Edits to a minibinder for an archaeal glycine cleavage H protein

The target is a probable glycine cleavage system H protein from Archaea, possibly a single domain of it.

Target sequence: MVEIEGYNLPDELYYTKDHTWARVEDNGNVTVGMDAYGAKAAGNIEFIDLPMEDDEFESGEAFGSLESAKWVGGLLMPVSGTVIEVNENIEDELGLLAKDPYGEGWLIKIKPANLKDDLKTLTHGADVGPWLKKDIETRKKK

Starting binder: MSRARREALQAAKDNARILTQILQELQRIAEENPDDYEEDERLKRRFRAVWDKYMSAKRLERALR

Co-folded model of the target and the binder:
Amino acid sequence: MVEIEGYNLPDELYYTKDHTWARVEDNGNVTVGMDAYGAKAAGNIEFIDLPMEDDEFESGEAFGSLESAKWVGGLLMPVSGTVIEVNENIEDELGLLAKDPYGEGWLIKIKPANLKDDLKTLTHGADVGPWLKKDIETRKKK
Amino acid sequence: MSRARREALQAAKDNARILTQILQELQRIAEENPDDYEEDERLKRRFRAVWDKYMSAKRLERALR
């Protein structure tokens, strides 16, 4: 677990620059969610639009969208794949995204198409701390 | 799968890629100007409009697979 400026990010996960995370499960499937920084930055989320099972996305495509009073944006696919499960609890309990972003706040599960190559583009392990620190500094200067 | 169906599927995929780029650009613009309330509301409306088109393209992909 990396903690920078009050944001907690597990370093065993893989992160996109847009603050989605990927967990590679023991069976080779991938669970995807929004990390603690993304959840805090979005604020009180009013709507989420998630895909359906069997929808296919390439890495970097939006698999869903979020809207709050001050923000709207896409949820970006960390690795290419096919959606095999969508979290049915999220639409009824949007607070889970902030309360438990790495547990009950997961968004989709996918069967990856090109996992090894896609993971190389993501931030992981020892790189998470330095990356998060720089990312926060960059976003403050905007 | 028929030729016409394959071509329609590829067109839907190409459209989804273009719309993804537009969504990302709208999000980037919004993040660069976070304190402009009127611009934020305009960007949110634009984002939702593009998002609807994107989702239509993804639904068509699913139907044609």
């Amino acid at each position: 677990m990396v903690e920078i400026e009050g944001y907690n990010l597990p370093d065993e996960l893989y992160y996109t620059k847009d603050h989605t995370w990927a967990r590679v499960e023991d069976n080779g499937n991938v669970t995807v969610g929004m990390d603690a920084y993304g959840a805090k930055a979005a604020g009180n989320i009013e709507f989420i639009d998630l895909p359906m099972e069997d929808d296919e996305f390439e890495s970097g495509e939006a698999f869903g969208s979020l809207e709050s009073a001050k923000w709207v944006g896409g949820l970006l696919m960390p690795v290419s794949g096919t959606v095999i499960e969508v979290n049915e609890n999220i639409e009824d309990e949007l607070g889970l995204l902030a309360k438990d972003p790495y547990g009950e706040g997961w968004l989709i599960k996918i069967k990856p198409a090109n996992l090894k190559d896609d993971l190389k583009t993501l931030t992981h392990g020892a790189d998470v701390g330095p990356w998060l620190k720089k990312d926060i500094e960059t976003r403050k200067k905007k | 799968m028929s030729r016409a169906r394959r071509e329609a599927l590829q067109a839907a995929k190409d459209n989804a890629r273009i719309l993804t780029q537009i969504l990302q650009e709208l999000q980037r613009i919004a993040e660069e100007n976070p304190d402009d309330y009127e611009e934020d509301e305009r960007l949110k409306r634009r984002f939702r409009a593009v998002w609807d088109k994107y989702m239509s393209a993804k639904r068509l992909e699913r139907a044609l697979r």

Every structure and binding outcome here comes from computation, not from experiment.

1. Q: What comes of valine in place of Leu26 and isoleucine in place of Lys58 in the starting binder? Leu26 has no steady target contact; Lys58 hydrogen-bonds to the target's Glu56 backbone, lies against Phe57 and forms a salt bridge with Glu61. A: Predicted affinity falls sharply, so the start remains the running best. No reliable pose emerges, and the two edits' effects cannot be separated.

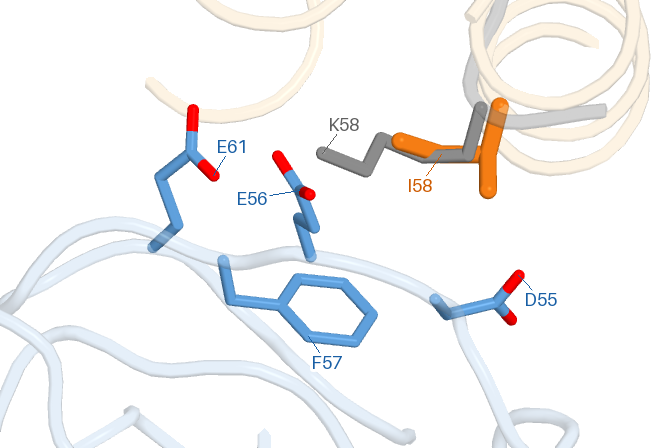
Isoleucine in place of Lys58, overlaid on the earlier pose near target Glu56, Phe57 and Glu61, with the old side chain gray, the new orange and target residues blue. Each close-up shows one of several predicted models, with close polar atoms joined by dashes; the discussion ignores those that don't recur across predictions.

2. Q: How does leucine in place of Gln27 fare with tyrosine in place of Met55? Gln27 rests on target Trp71 and Gly73 and hydrogen-bonds to the Gly74 backbone; Met55 grazes target Asp49. A: The pair is computed to be strongly unfavorable and is dropped. The pose is uncertain, but a lost hydrogen bond or tyrosine's bulk could contribute.

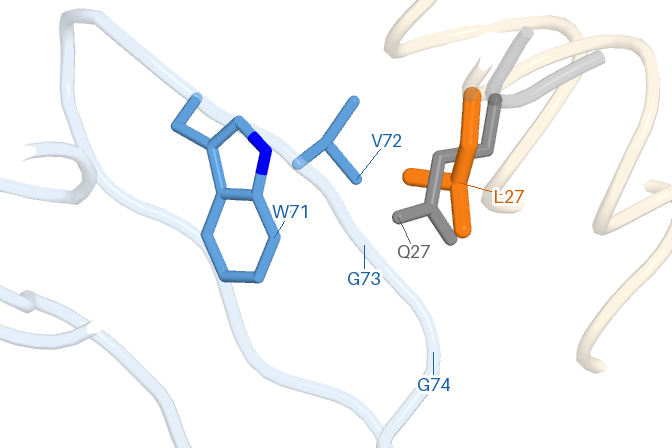
Leucine in place of Gln27, near target Trp71, Gly73 and Gly74.

3. Q: What about glutamate in place of both Lys44 and Arg65? Lys44 touches target Glu67 and Val72 and hydrogen-bonds to the Ser68 and Ala69 backbones; Arg65 forms a salt bridge with target Glu56. A: A large predicted loss rules this candidate out. It cannot be placed reliably, plausibly because the new negative charges repel the target's glutamates.

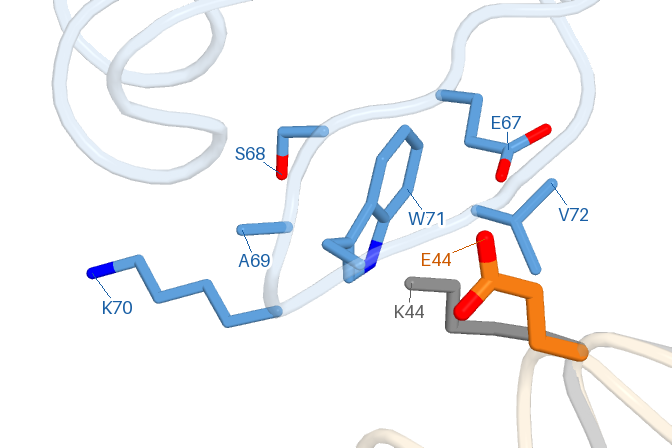
Glutamate in place of Lys44, overlaid on the earlier pose near target Glu67, Ser68 and Ala69.

4. Q: What if glutamate in place of Gln27 accompanies isoleucine in place of Lys58? The old side chains hydrogen-bond to the target backbone at Gly74 and Glu56, respectively. A: The predicted effect is strongly negative, and neither edit is kept. No dependable pose shows why, though neither new side chain normally donates hydrogen bonds.

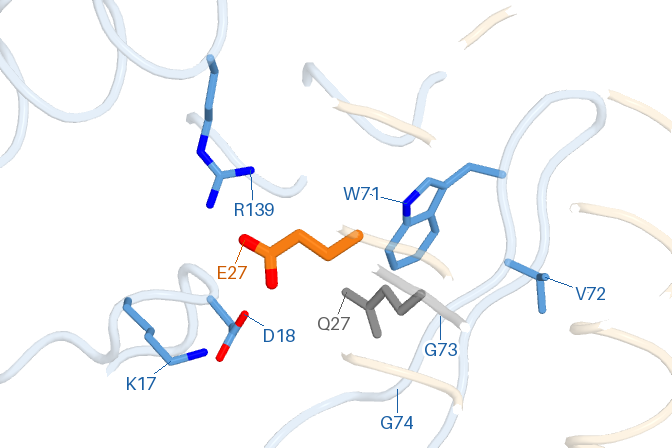
Glutamate in place of Gln27, overlaid on the earlier pose near target Trp71, Gly73 and Gly74.

5. Q: What does arginine in place of Gln24 do? The glutamine only brushes target Gly60 and Leu76. A: Predicted affinity holds about level, and the running best stands. Arg24 forms a salt bridge with target Asp18 but approaches Lys17, so attraction and repulsion may cancel.

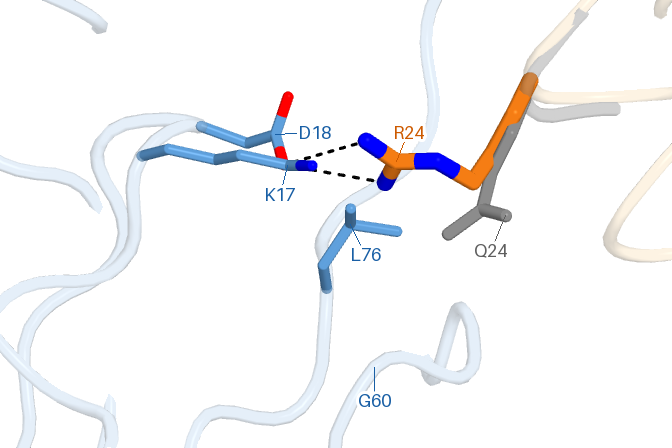
Arginine in place of Gln24, near target Lys17 and Asp18.

6. Q: And arginine in place of Gln24 with isoleucine in place of Asp40? Gln24 skims target Gly60 and Leu76, while Asp40 just reaches target Lys70. A: There is little predicted change, and neither edit is kept. In a shifted pose, Ile40 leans on Lys70 and Arg24 has no steady partner. The binder gains contacts with target Phe63, Phe57 and Asp54, perhaps offsetting those its Gln27 loses.

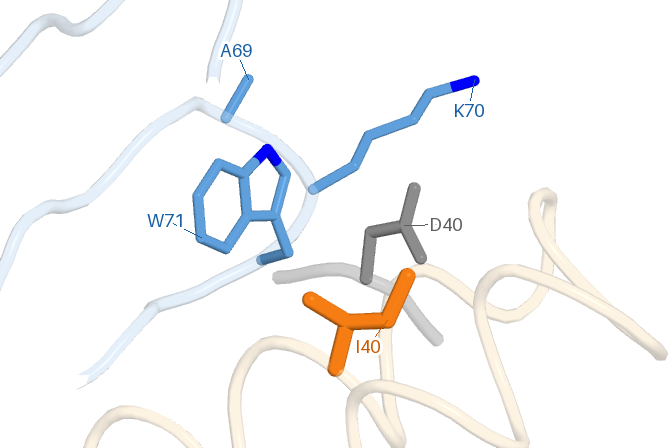
Isoleucine in place of Asp40, near target Lys70, with the old binder overlaid on the new pose.

7. Q: What follows from isoleucine in place of Lys58 alone? The lysine engages target Glu56, Phe57 and Glu61. A: The edit brings a large predicted loss and is discarded. The pose is unresolved, suggesting that the starting binder relies on lysine's salt bridge and hydrogen bond, which isoleucine cannot supply.

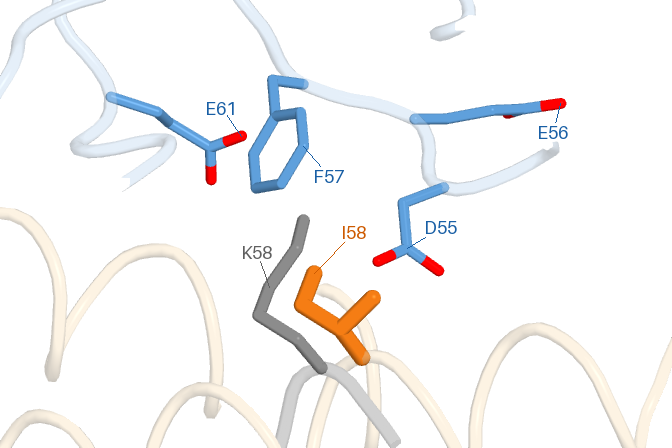
Isoleucine in place of Lys58, near target Glu56, Phe57 and Glu61.

8. Q: How about isoleucine in place of Lys44 and phenylalanine in place of Arg62? Lys44 meets target Glu67, Ser68, Ala69 and Val72; Arg62 hydrogen-bonds to the target's Glu53 backbone and pairs with Asp55. A: Predicted affinity falls, and the candidate is set aside. Its placement is uncertain, but hydrophobic side chains probably suit these acidic patches poorly.

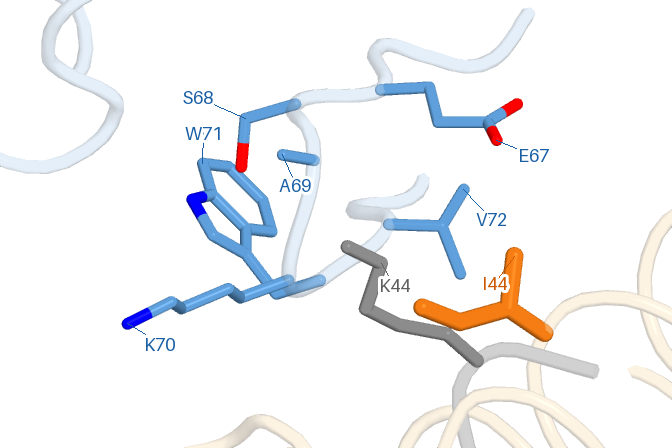
Isoleucine in place of Lys44, near target Glu67, Ser68 and Val72.

9. Q: What happens with glutamine in place of Trp51? The tryptophan hydrogen-bonds to target Asp49 and lies across Ala62, Gly64 and Ser65. A: This is computed to be highly unfavorable, so tryptophan stays. No trustworthy pose results. Glutamine can donate a hydrogen bond but probably cannot cover these small residues as the broad indole ring does.

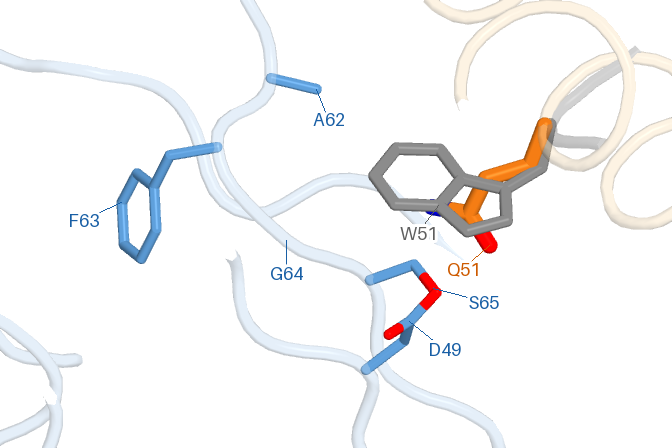
Glutamine in place of Trp51, overlaid on the earlier pose near target Asp49, Gly64 and Ser65.

10. Q: How does leucine in place of Glu41 fare? The glutamate makes only glancing contact with target Ala69. A: The predicted effect is negative, and the edit is dropped. The pose is uncertain, and so faint an original contact does not explain the result.

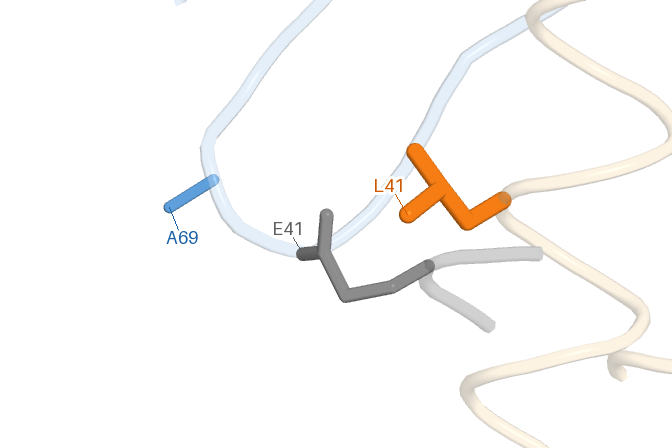
Leucine in place of Glu41, overlaid on the earlier pose near target Ala69.

11. Q: What about lysine in place of Arg62? The arginine engages target Asp55 and the Glu53 backbone. A: Predicted affinity is essentially unchanged, so arginine stays. Lys62 hydrogen-bonds to the target's Asp54 backbone and forms a salt bridge with Glu56, suggesting that this acidic stretch offers a positive charge several partners.

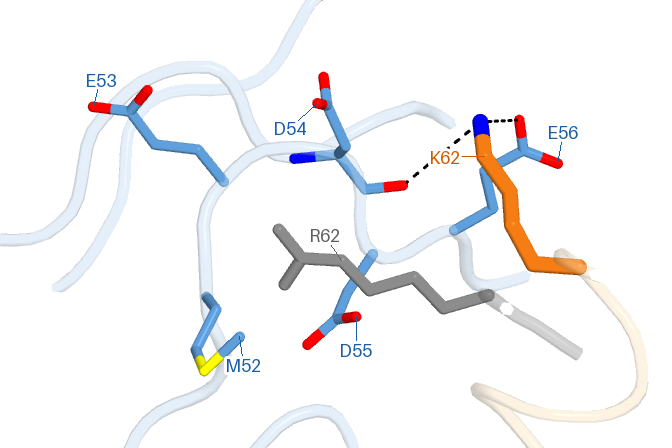
Lysine in place of Arg62, near target Glu53, Asp54, Asp55 and Glu56.

12. Q: What does glutamine in place of Glu31 do? The glutamate grazes target Trp71 and Arg139. A: The predicted effect is neutral, leaving the running best as it is. Gln31 still only brushes Trp71, so this position probably contributes little.

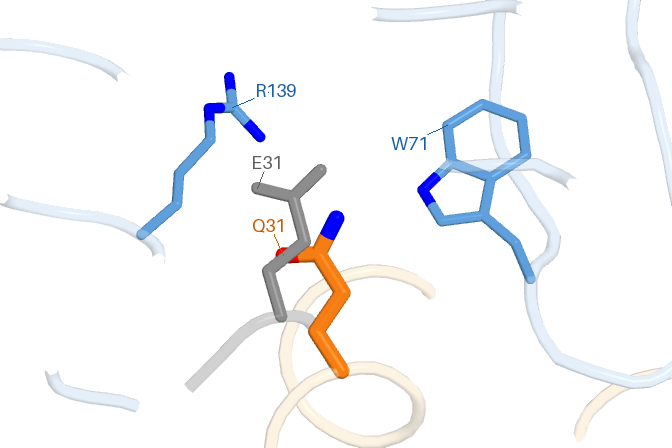
Glutamine in place of Glu31, near target Trp71 and Arg139.

13. Q: What comes of leucine in place of Gln27 by itself? The glutamine touches target Trp71, Gly73 and Gly74. A: It is a predicted loss and is not kept. The pose is unresolved, though losing the hydrogen bond to Gly74 may matter in this binder. Candidate 2 falls further, suggesting that its Tyr55 adds a penalty.

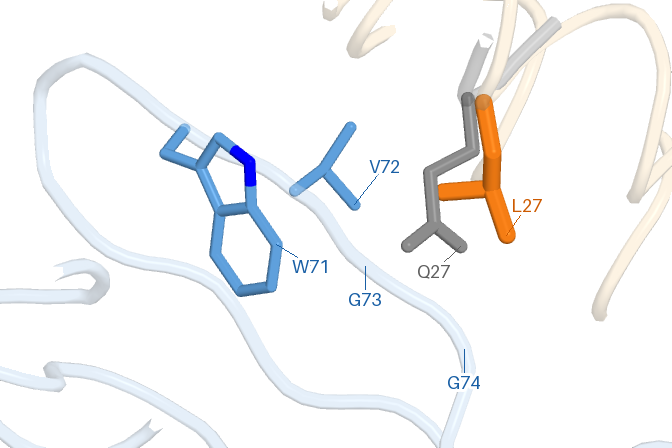
Leucine in place of Gln27, beside target residues Trp71 through Gly74.

14. Q: And methionine in place of both Gln27 and Glu41? Gln27 hydrogen-bonds to the target's Gly74 backbone, while Glu41 skims target Ala69. A: The pair is computed to be unfavorable and is left behind. It has no reliable pose, but the result echoes those for leucine, also hydrophobic, at each position.

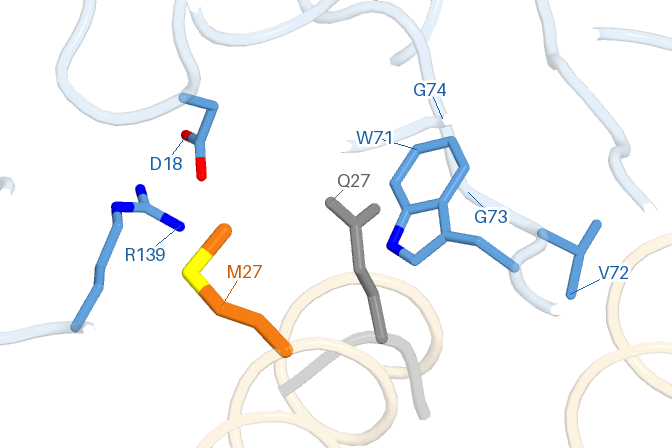
Methionine in place of Gln27, overlaid on the earlier pose near target Trp71 and Gly74.

15. Q: What if valine in place of Leu26 joins isoleucine in place of Asp40? Leu26 lacks a steady target partner, and Asp40 hardly reaches target Lys70. A: Predicted affinity rises, making this the running best. The pose shifts: Val26 meets target Trp71 and Val72, and Ile40 rests on target Lys70. Binder Leu23 gains contact with target Val72 and Gly73, while binder Gln27 loses its contacts. Added hydrophobic packing may explain the gain, though neither edit is tested alone.

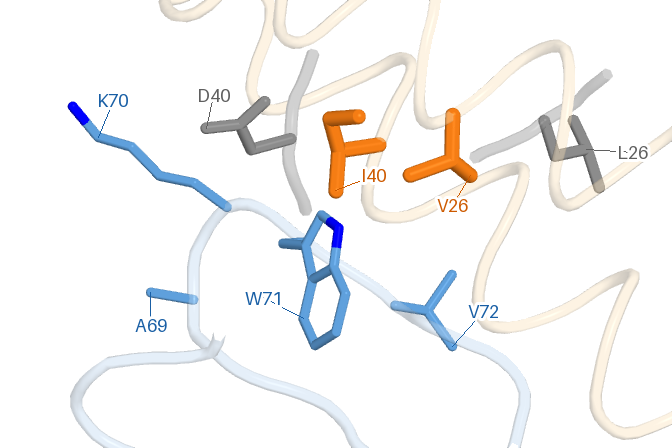
Valine in place of Leu26 and isoleucine in place of Asp40, near target Lys70, Trp71 and Val72, with the old binder overlaid on the new pose.

16. Q: How does lysine in place of both Arg62 and Arg65 fare? Both arginines now form salt bridges with target Glu56, and Arg62 hydrogen-bonds to the target's Asp54 backbone. A: Predicted affinity scarcely moves, so the arginines remain. The lysines preserve these interactions, suggesting that charge matters more than shape here.

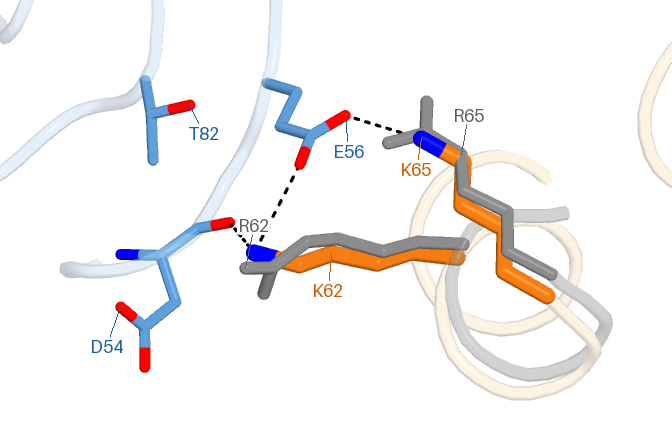
Lysine in place of Arg62 and Arg65, near target Asp54 and Glu56.

17. Q: What happens with serine in place of Leu23? The leucine lies against target Val72, Gly73 and Gly74. A: A large predicted gain makes this the running best. Ser23 hydrogen-bonds to the target's Val72 backbone. Binder Lys44 gains a salt bridge with target Glu46, and binder Phe47 and Trp51 reach target Gly73 and Ser65, respectively. A smaller side chain may let the helices settle closer to the target's strands.

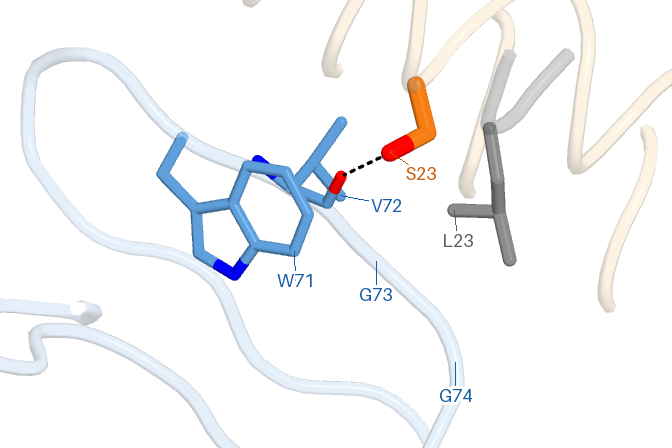
Serine in place of Leu23, near target Val72, Gly73 and Gly74.

18. Q: What about alanine in place of Ser23 with isoleucine in place of Lys58? Ser23 hydrogen-bonds to target Val72; Lys58 touches target Phe57 and pairs with Glu61. A: The predicted effect is positive, and both edits are kept. Ala23 sits against target Val72, and Ile58 against target Phe57. Binder Arg62 takes over the Glu61 salt bridge, and binder Arg65 pairs with target Glu58. That handover may explain why isoleucine is tolerated here, unlike in candidate 7, but neither edit can be credited alone.

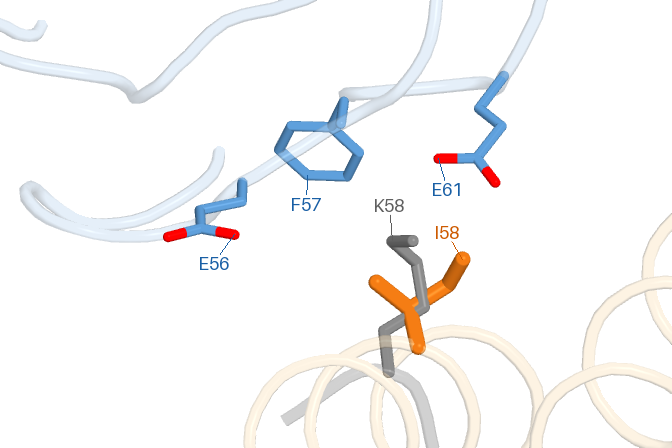
Isoleucine in place of Lys58, beside target Glu56, Phe57 and Glu61.

Candidate 18 is the overall best, carrying Ala23, Val26, Ile40 and Ile58, with a confidently modelled interface and a large predicted gain over the start.

Final binder: MSRARREALQAAKDNARILTQIAQEVQRIAEENPDDYEEIERLKRRFRAVWDKYMSAIRLERALR

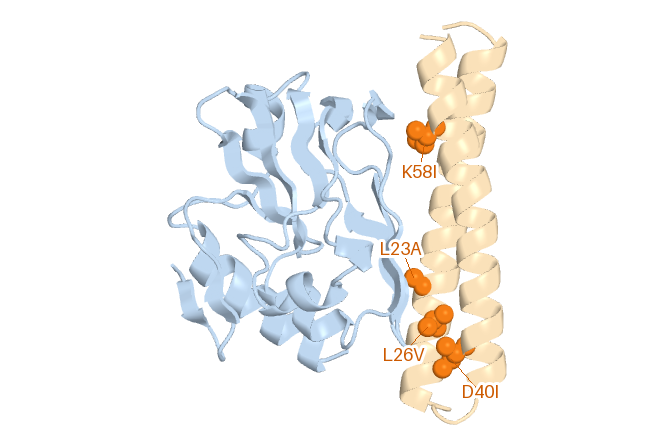
The whole final complex, with the target pale blue, the binder pale orange and side chains that differ from the start as orange spheres.

The predictions favor an aromatic center: binder Trp51 covers target Ala62 through Ser65 and hydrogen-bonds to Asp49. It is flanked by binder Phe47 and Tyr54, whose roles are inferred from contacts alone. Near target Trp71 and Val72, they favor alanine or serine at binder position 23, in a design carrying Val26 and Ile40. The target's acidic patches are best met by positive charges at binder positions 44, 48, 62 and 65, with lysine or arginine serving at the last two.

The predictions argue against glutamine at binder position 51, paired glutamates at 44 and 65, paired hydrophobic residues at 44 and 62, leucine at 27 or 41, and probably tyrosine at 55, all judged in the starting binder. Position 58 depends on context: isoleucine against target Phe57 is tolerated only in the candidate where another positive residue is modelled pairing with target Glu61.